Engineering an antibody Fv against an acyl carrier protein

The target was an acyl carrier protein from Bacillales, a member of a family that shuttles acyl chains between enzymes.

Target sequence: MTQTHVLTPNFESFASAVAERLNLDAEKIQPDAFWVRDVGVSSVDIVKVVMLIRQKFGVKVPTTAAGKIKTVQDAFQLLEGAFA

The site comprised a helical face bearing V47, V50, M51, R54 and Q55, the following stretch from G58 to T63, and residues near both termini. It offered hydrophobic surface, exposed backbone and the positive charges of R54 and K60.

Starting Fv: VH: EVKLHQSGAELVNPGASVKISCKAPGYTFTGLLMEWVKQRPGHGLEWIGEIRIVNGKTNYNEKFKDKATFTADTSSNTAYMQLSSLTSDDSAVYYCAKYPPDYWGQGTTVTVSS VL: DIELTQSPSSMYASLGERVTITCKASQDVGFFLNWFQQKPGKSPKTLIYHLDKLQDGVPSRFSGSGSGQDYSLIISSLEFEDMGIYYCLQDEEYPSTFGGGTKLELK

Predicted complex (target, then binder):
Amino acid sequence: MTQTHVLTPNFESFASAVAERLNLDAEKIQPDAFWVRDVGVSSVDIVKVVMLIRQKFGVKVPTTAAGKIKTVQDAFQLLEGAFA
Amino acid sequence: EVKLHQSGAELVNPGASVKISCKAPGYTFTGLLMEWVKQRPGHGLEWIGEIRIVNGKTNYNEKFKDKATFTADTSSNTAYMQLSSLTSDDSAVYYCAKYPPDYWGQGTTVTVSS
Amino acid sequence: DIELTQSPSSMYASLGERVTITCKASQDVGFFLNWFQQKPGKSPKTLIYHLDKLQDGVPSRFSGSGSGQDYSLIISSLEFEDMGIYYCLQDEEYPSTFGGGTKLELK
């Protein structure tokens, strides 16, 4: 199925997309949650979040930005900043 | 599958401008990041730039920032690229493509007469 | 700008042969390396996106791999319809840049 981009990102659509992509409990994906410590994903899974941002939201966040992502909010802010 | 349909071939005089259109299905158009690419024999493929349809934000390759202008019309589901001050170096096939770059338009050949 | 150097620039191969086309980047492009096929007189067709993701409708004989500066497109068993020119593209950093292409011809 051809993926269409979400018109504008919001936290809930972002969190839902991440939960679906990584097969996670959506309740764990809170703005202040740390990906590794709280959500329980690996460093490799953070790169998958960057790939998701590109595929789902059509923004070109570079791979090098993955190292700066610690919390769920960090990833969402990168999405918002690149989208605007 | 997202089909992108481009306007037809153009034969134009040096110094003129041309506007190439790229039409997308209405259900997907506003969510697109639309890419523009130039192809010439001997020069390969060159990325011209992109436009985010929903907010009109553009990114241009520095090489093309004084040559190309991107616009979009959501009422007609059509993106446009205008090429200005045409020279023979602008003779090429021009493509639109959506990002991620999975679907390409059929191409528009622009020929600048000498 | 990131330079992509493809090799070989052209090659001949037989039906059923395994074909490897390489793309060397001037710097690490992470996962944002894509592969396209272009047949004479046609627009490019995406084969592989984001390093190793197969585009819908592309045969499973195509695969992509790589890391750092070295990337490959692999055709596991060449078919007649695979003739054409293959390009890599990076979109890790602006401006996006293309490789010079690899022309693939059947023996």

All structures and the effects of all swaps were inferred from a predictive model, not measured. Numbering is sequential along each chain; antibody residues are marked VH or VL, and unmarked residues belong to the target. Each design was built on and compared with the parent, the best design up to that point.

(1) VH L33S with VH R52Y was predicted to impair binding. Serine gave up leucine's packing against K60, while tyrosine exchanged arginine's contacts with G58 and F83 for V59 packing and a hydrogen bond to the K60 backbone. The Fv shifted, and either swap could have been responsible.

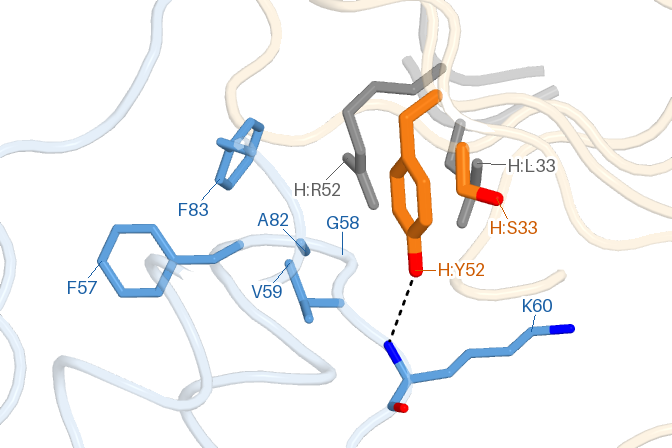
VH R52Y and VH L33S are shown near G58, V59, K60 and F83, with old side chains gray, new ones orange and target residues blue. Only one of the repeated predictions is pictured each time, with dashes for its possible hydrogen bonds; a bond that most other predictions lack is treated as absent in the text.

(2) VH L33E with VL Y49T was strongly disfavored by the calculation. No reliable binding arrangement emerged. The leucine had packed against K60 and the framework tyrosine had hydrogen-bonded to Q55, and an extra acid near the lysine apparently could not compensate for replacing them.

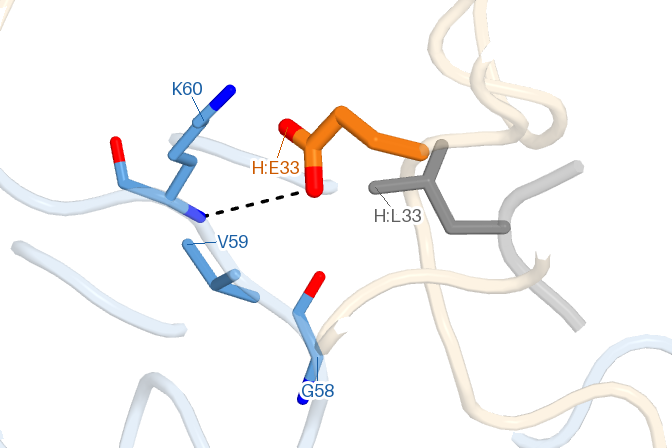
VH L33E is shown beside G58, V59 and K60.

(3) With VH Y99H, VL Y49W and VL D56Y, predicted affinity decreased sharply. The complex was too uncertain to interpret. In the parent, VH Y99 in CDR-H3 had hydrogen-bonded to H5 and R54 and rested against G58 and K60, so it had the most contacts at stake; VL D56 had no stable ones.

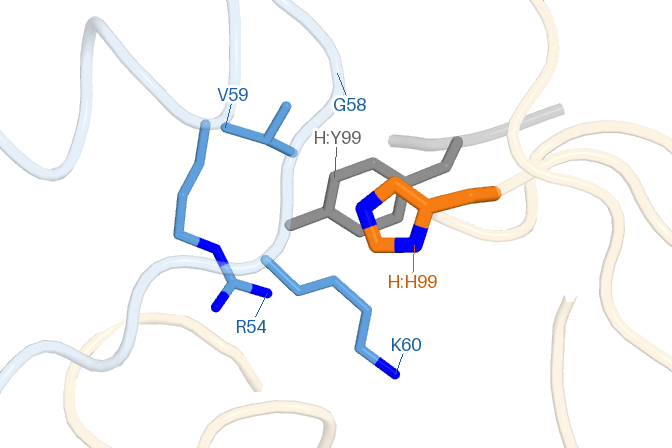
VH Y99H is shown with R54, G58 and K60.

(4) VH T28L with VL F32R was predicted to impair binding severely. The Fv could not be placed reliably. VH T28 had only grazed T4, whereas VL F32 in CDR-L1 had covered V50, M51, R54 and T63. Arginine probably suited this partly hydrophobic, already positive patch poorly.

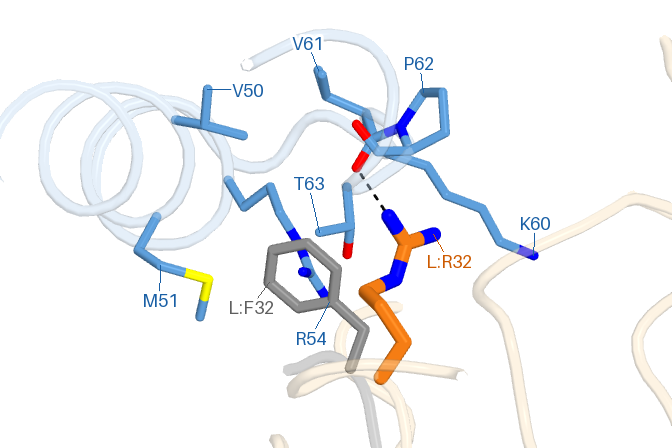
VL F32R is shown among V50, M51, R54 and T63.

(5) VL F31H with VL S96G was favored by the calculation, and this design became the parent. Histidine kept phenylalanine's contact with V47 and also reached M51, while glycine removed a marginal contact with K60. Broader coverage of the helix may have helped, but the swaps were not tested separately.

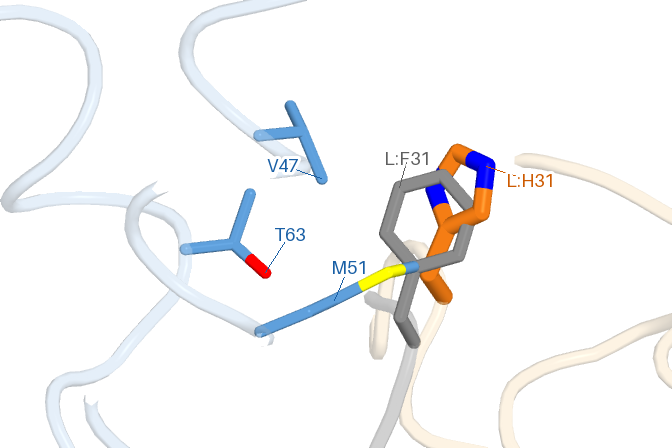
VL F31H is shown near V47, M51 and T63.

(6) After VH P100H and VL E92L, predicted affinity decreased greatly. There was no dependable model of the complex. Proline had lain against Q55, and glutamate had packed against P62 and T63, hydrogen-bonding to the latter's side chain and backbone. A leucine side chain cannot form such bonds.

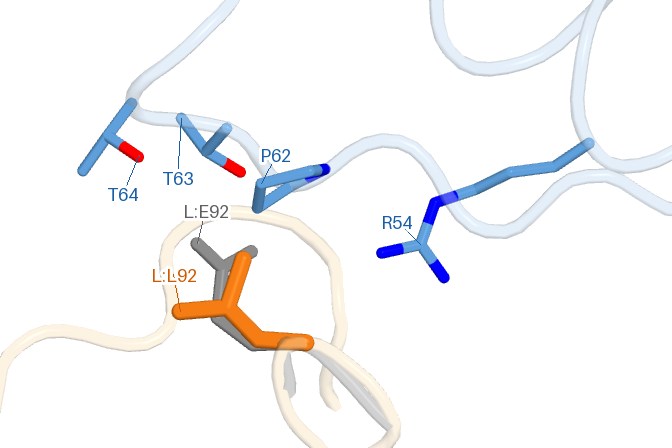
VL E92L is overlaid on the parent's pose beside R54, P62 and T63.

(7) The calculation strongly disfavored VL D91Y with VL E92L. Again the binding geometry was unresolved. This pair removed adjacent acids from CDR-L3, including the salt-bridge partner of R54. Because design 6 shared the leucine, the separate cost of losing that bridge remained unclear.

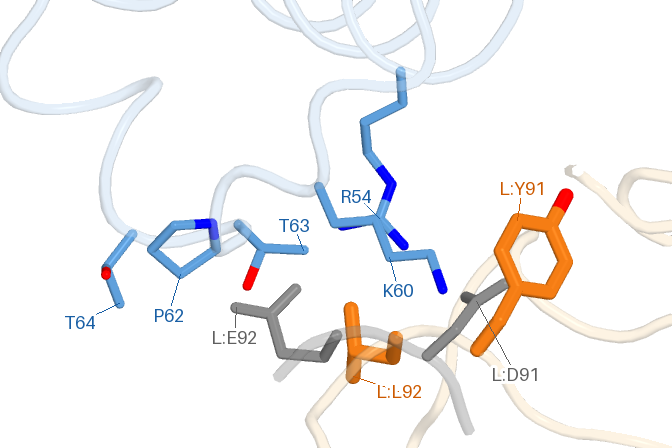
VL D91Y and VL E92L are shown with R54, K60, P62 and T63.

(8) VH G31R with VL Y94G left predicted affinity about the same, and the parent was kept. Arginine gained a hydrogen bond to the V6 backbone, while removing tyrosine sacrificed packing against K60. The Fv shifted and rearranged its bonds to the target's C-terminus, so gains may have offset losses.

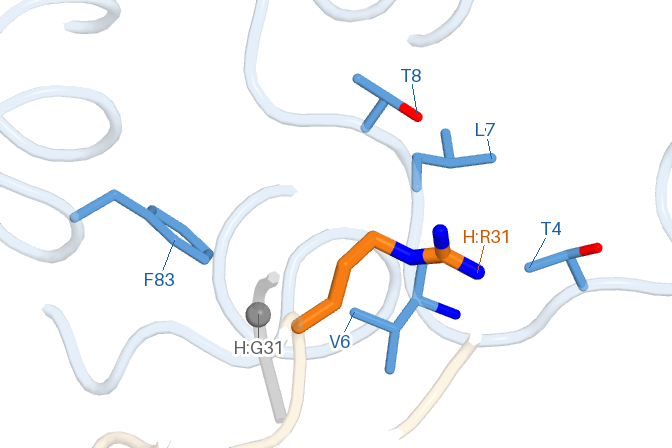
VH G31R is shown near V6 and L7, with the parent overlaid on the new pose.

(9) Together, VH E35Q, VL F32V and VL Y94Q were predicted to impair binding. The glutamines scarcely reached K60, where there had been a salt bridge and aromatic packing. The smaller valine retained M51 and R54 but lost V50. A new bridge from VL D91 to K60 was apparently insufficient compensation.

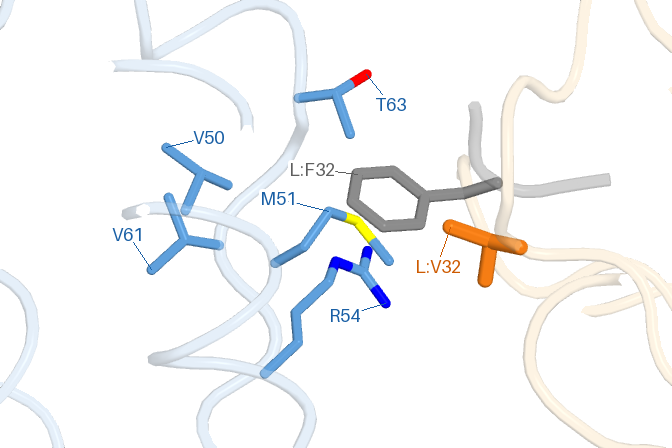
VL F32V is shown beside V50, M51 and R54.

(10) VL Y49W with VL H50N was neither favored nor disfavored, and was not carried forward. Tryptophan took up packing against Q55 as the histidine's replacement drew away from it, suggesting an even trade. This also made VL Y49W a less likely cause of the decline in design 3.

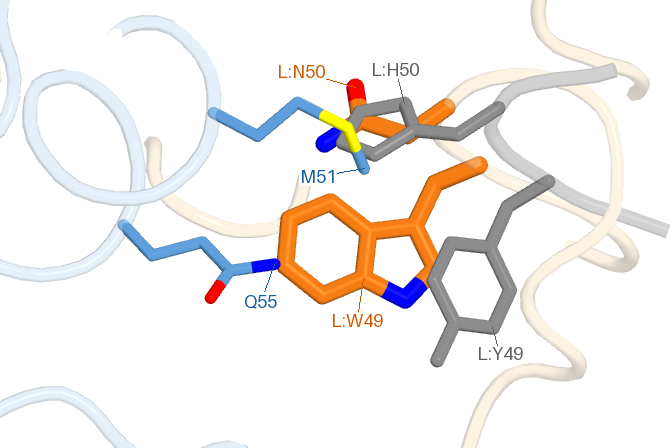
VL Y49W and VL H50N are shown with M51 and Q55.

(11) Predicted affinity increased with VH T28L, VH T30P and VL G96D, and all three entered the parent. Where glycine had made no stable contact, aspartate formed a salt bridge to K60. The two CDR-H1 positions touched the target lightly at most, making the added charge the likeliest, though unproven, explanation.

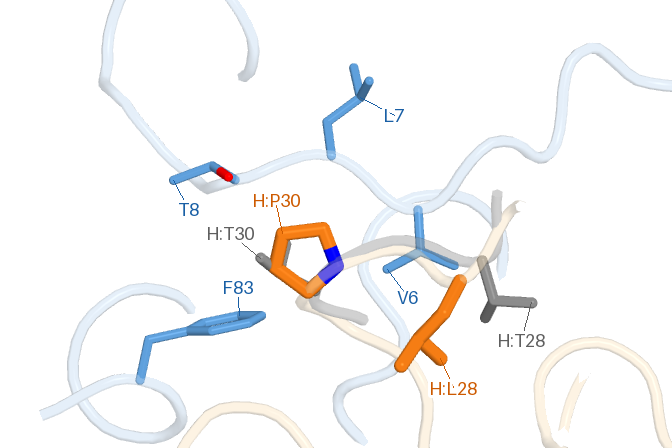
VH T28L and VH T30P are shown near V6, L7 and F83, with the earlier binder overlaid on the new pose.

(12) VH F29L with VL D96H was strongly disfavored. Histidine packed against K60 and hydrogen-bonded to it, but the salt bridge was gone, suggesting that charge mattered more than contact alone. Neither residue at VH position 29 engaged the target steadily, although that swap might have altered the loop's shape.

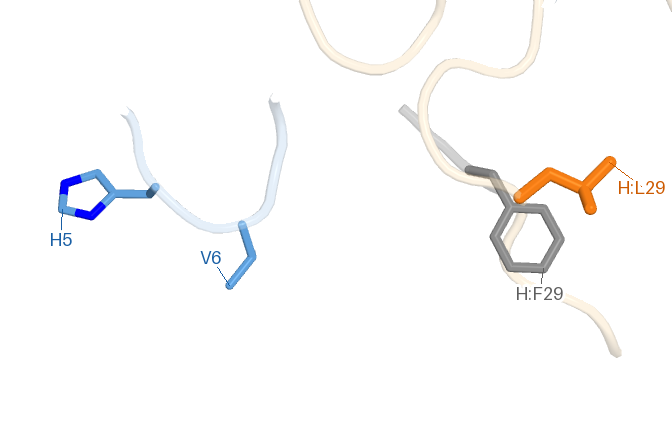
VH F29L is shown with target residues H5 and V6.

(13) VH I53P with VH Y99F was predicted to improve binding and supplied the next parent. Phenylalanine preserved tyrosine's packing against G58 and K60 and added R54, which also gained a hydrogen bond from VL H50. The hydroxyl thus seemed dispensable. Proline, like isoleucine, made no lasting contact, so any contribution was probably indirect.

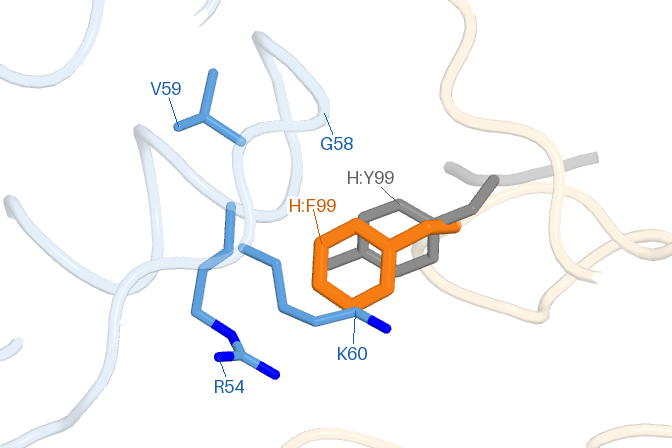
VH Y99F is shown beside R54, G58 and K60.

(14) With VH P30I and VL D91Y, predicted affinity decreased steeply. No trustworthy complex was obtained. In the parent, the proline had rested against L7 and the aspartate had paired with R54. A second large decline involving VL D91Y pointed to that salt bridge, although neither design isolated it.

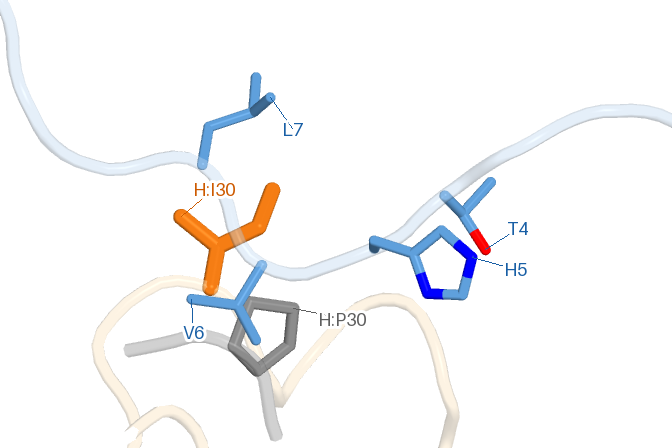
VH P30I is shown near target residues T4 to L7.

(15) VH V54I, VH F99Y and VH P100I were together predicted to impair binding greatly. VH I54 kept F83 but lost V6, and CDR-H3 lost its packing against R54, Q55, G58 and K60. Since tyrosine had made contacts here in earlier parents, removing the neighboring proline may have disturbed the loop.

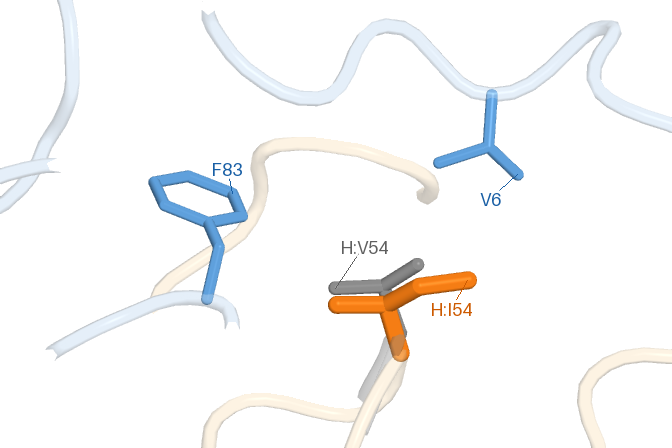
VH V54I is shown with V6 and F83.

(16) The calculation strongly disfavored VH L33M with VH F99R. Both old side chains had packed against K60, whereas their replacements only brushed G58. The salt bridges from VH E35 and VH E50 also disappeared. Flexible side chains and a competing positive charge plausibly disrupted the lysine's pocket.

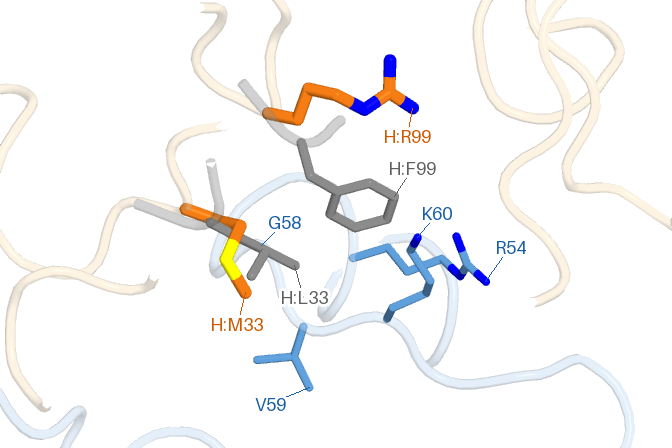
VH L33M and VH F99R are shown near R54, G58 and K60.

(17) VH R52Q with VL F32Q brought a large decrease in predicted affinity. In a shifted complex, the VH glutamine bonded to the K56 backbone in place of arginine's contacts with G58, A82 and F83. The VL glutamine lost V50, M51 and P62, consistent with that patch preferring a broad nonpolar ring.

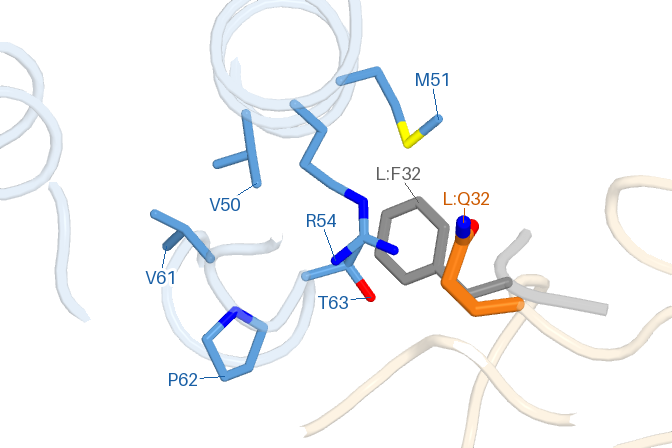
VL F32Q is shown among V50, M51, R54, P62 and T63.

(18) VH G26L with VH L33W was predicted to impair binding severely. The Fv's placement was uncertain. Tryptophan may have been too bulky for leucine's place beside K60, although replacing the glycine, which had no stable target contact, could also have strained CDR-H1.

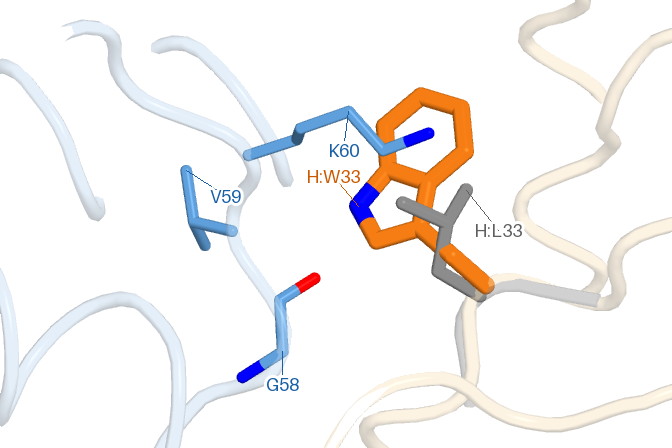
VH L33W is overlaid on the parent's pose beside G58, V59 and K60.

Design 13 was the best overall, with a confidently modelled interface and a large predicted improvement over the start. It carried VH T28L, VH T30P, VH I53P, VH Y99F, VL F31H and VL S96D, the last by way of glycine.

Final Fv: VH: EVKLHQSGAELVNPGASVKISCKAPGYLFPGLLMEWVKQRPGHGLEWIGEIRPVNGKTNYNEKFKDKATFTADTSSNTAYMQLSSLTSDDSAVYYCAKFPPDYWGQGTTVTVSS VL: DIELTQSPSSMYASLGERVTITCKASQDVGHFLNWFQQKPGKSPKTLIYHLDKLQDGVPSRFSGSGSGQDYSLIISSLEFEDMGIYYCLQDEEYPDTFGGGTKLELK

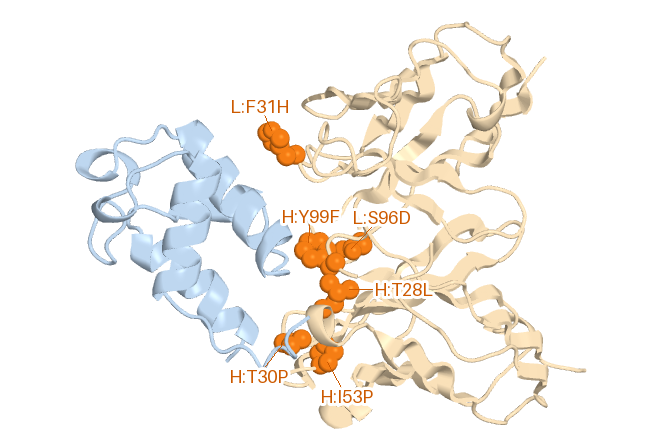
The final complex is shown with the target pale blue, the Fv pale orange and side chains that differ from the start as orange spheres.

Above all, the predictions favored surrounding the site's two positive charges with acids and nonpolar packing. K60 paired with VH E35, VH E50 and VL D96, flanked by a medium-sized aliphatic residue, VH L33, and an aromatic one, VH F99. R54 paired with VL D91 and lay against VH F99, VH P100 and VL F32, whose ring also covered V50 and M51. At the edges, the favored side chains were long and able to hydrogen-bond: VH R52 for the G58 and A82 backbones, and VL E92 for T63.

Paired changes were tolerated at VH 31 and VL 94, and at VL 49 and VL 50. The calculation disfavored designs that removed the interface acids, replaced VH L33, VH R52 or VH P100, put arginine or histidine at VH 99, or made VL 32 small or polar. Because every design combined swaps, these preferences for individual positions remain inferences.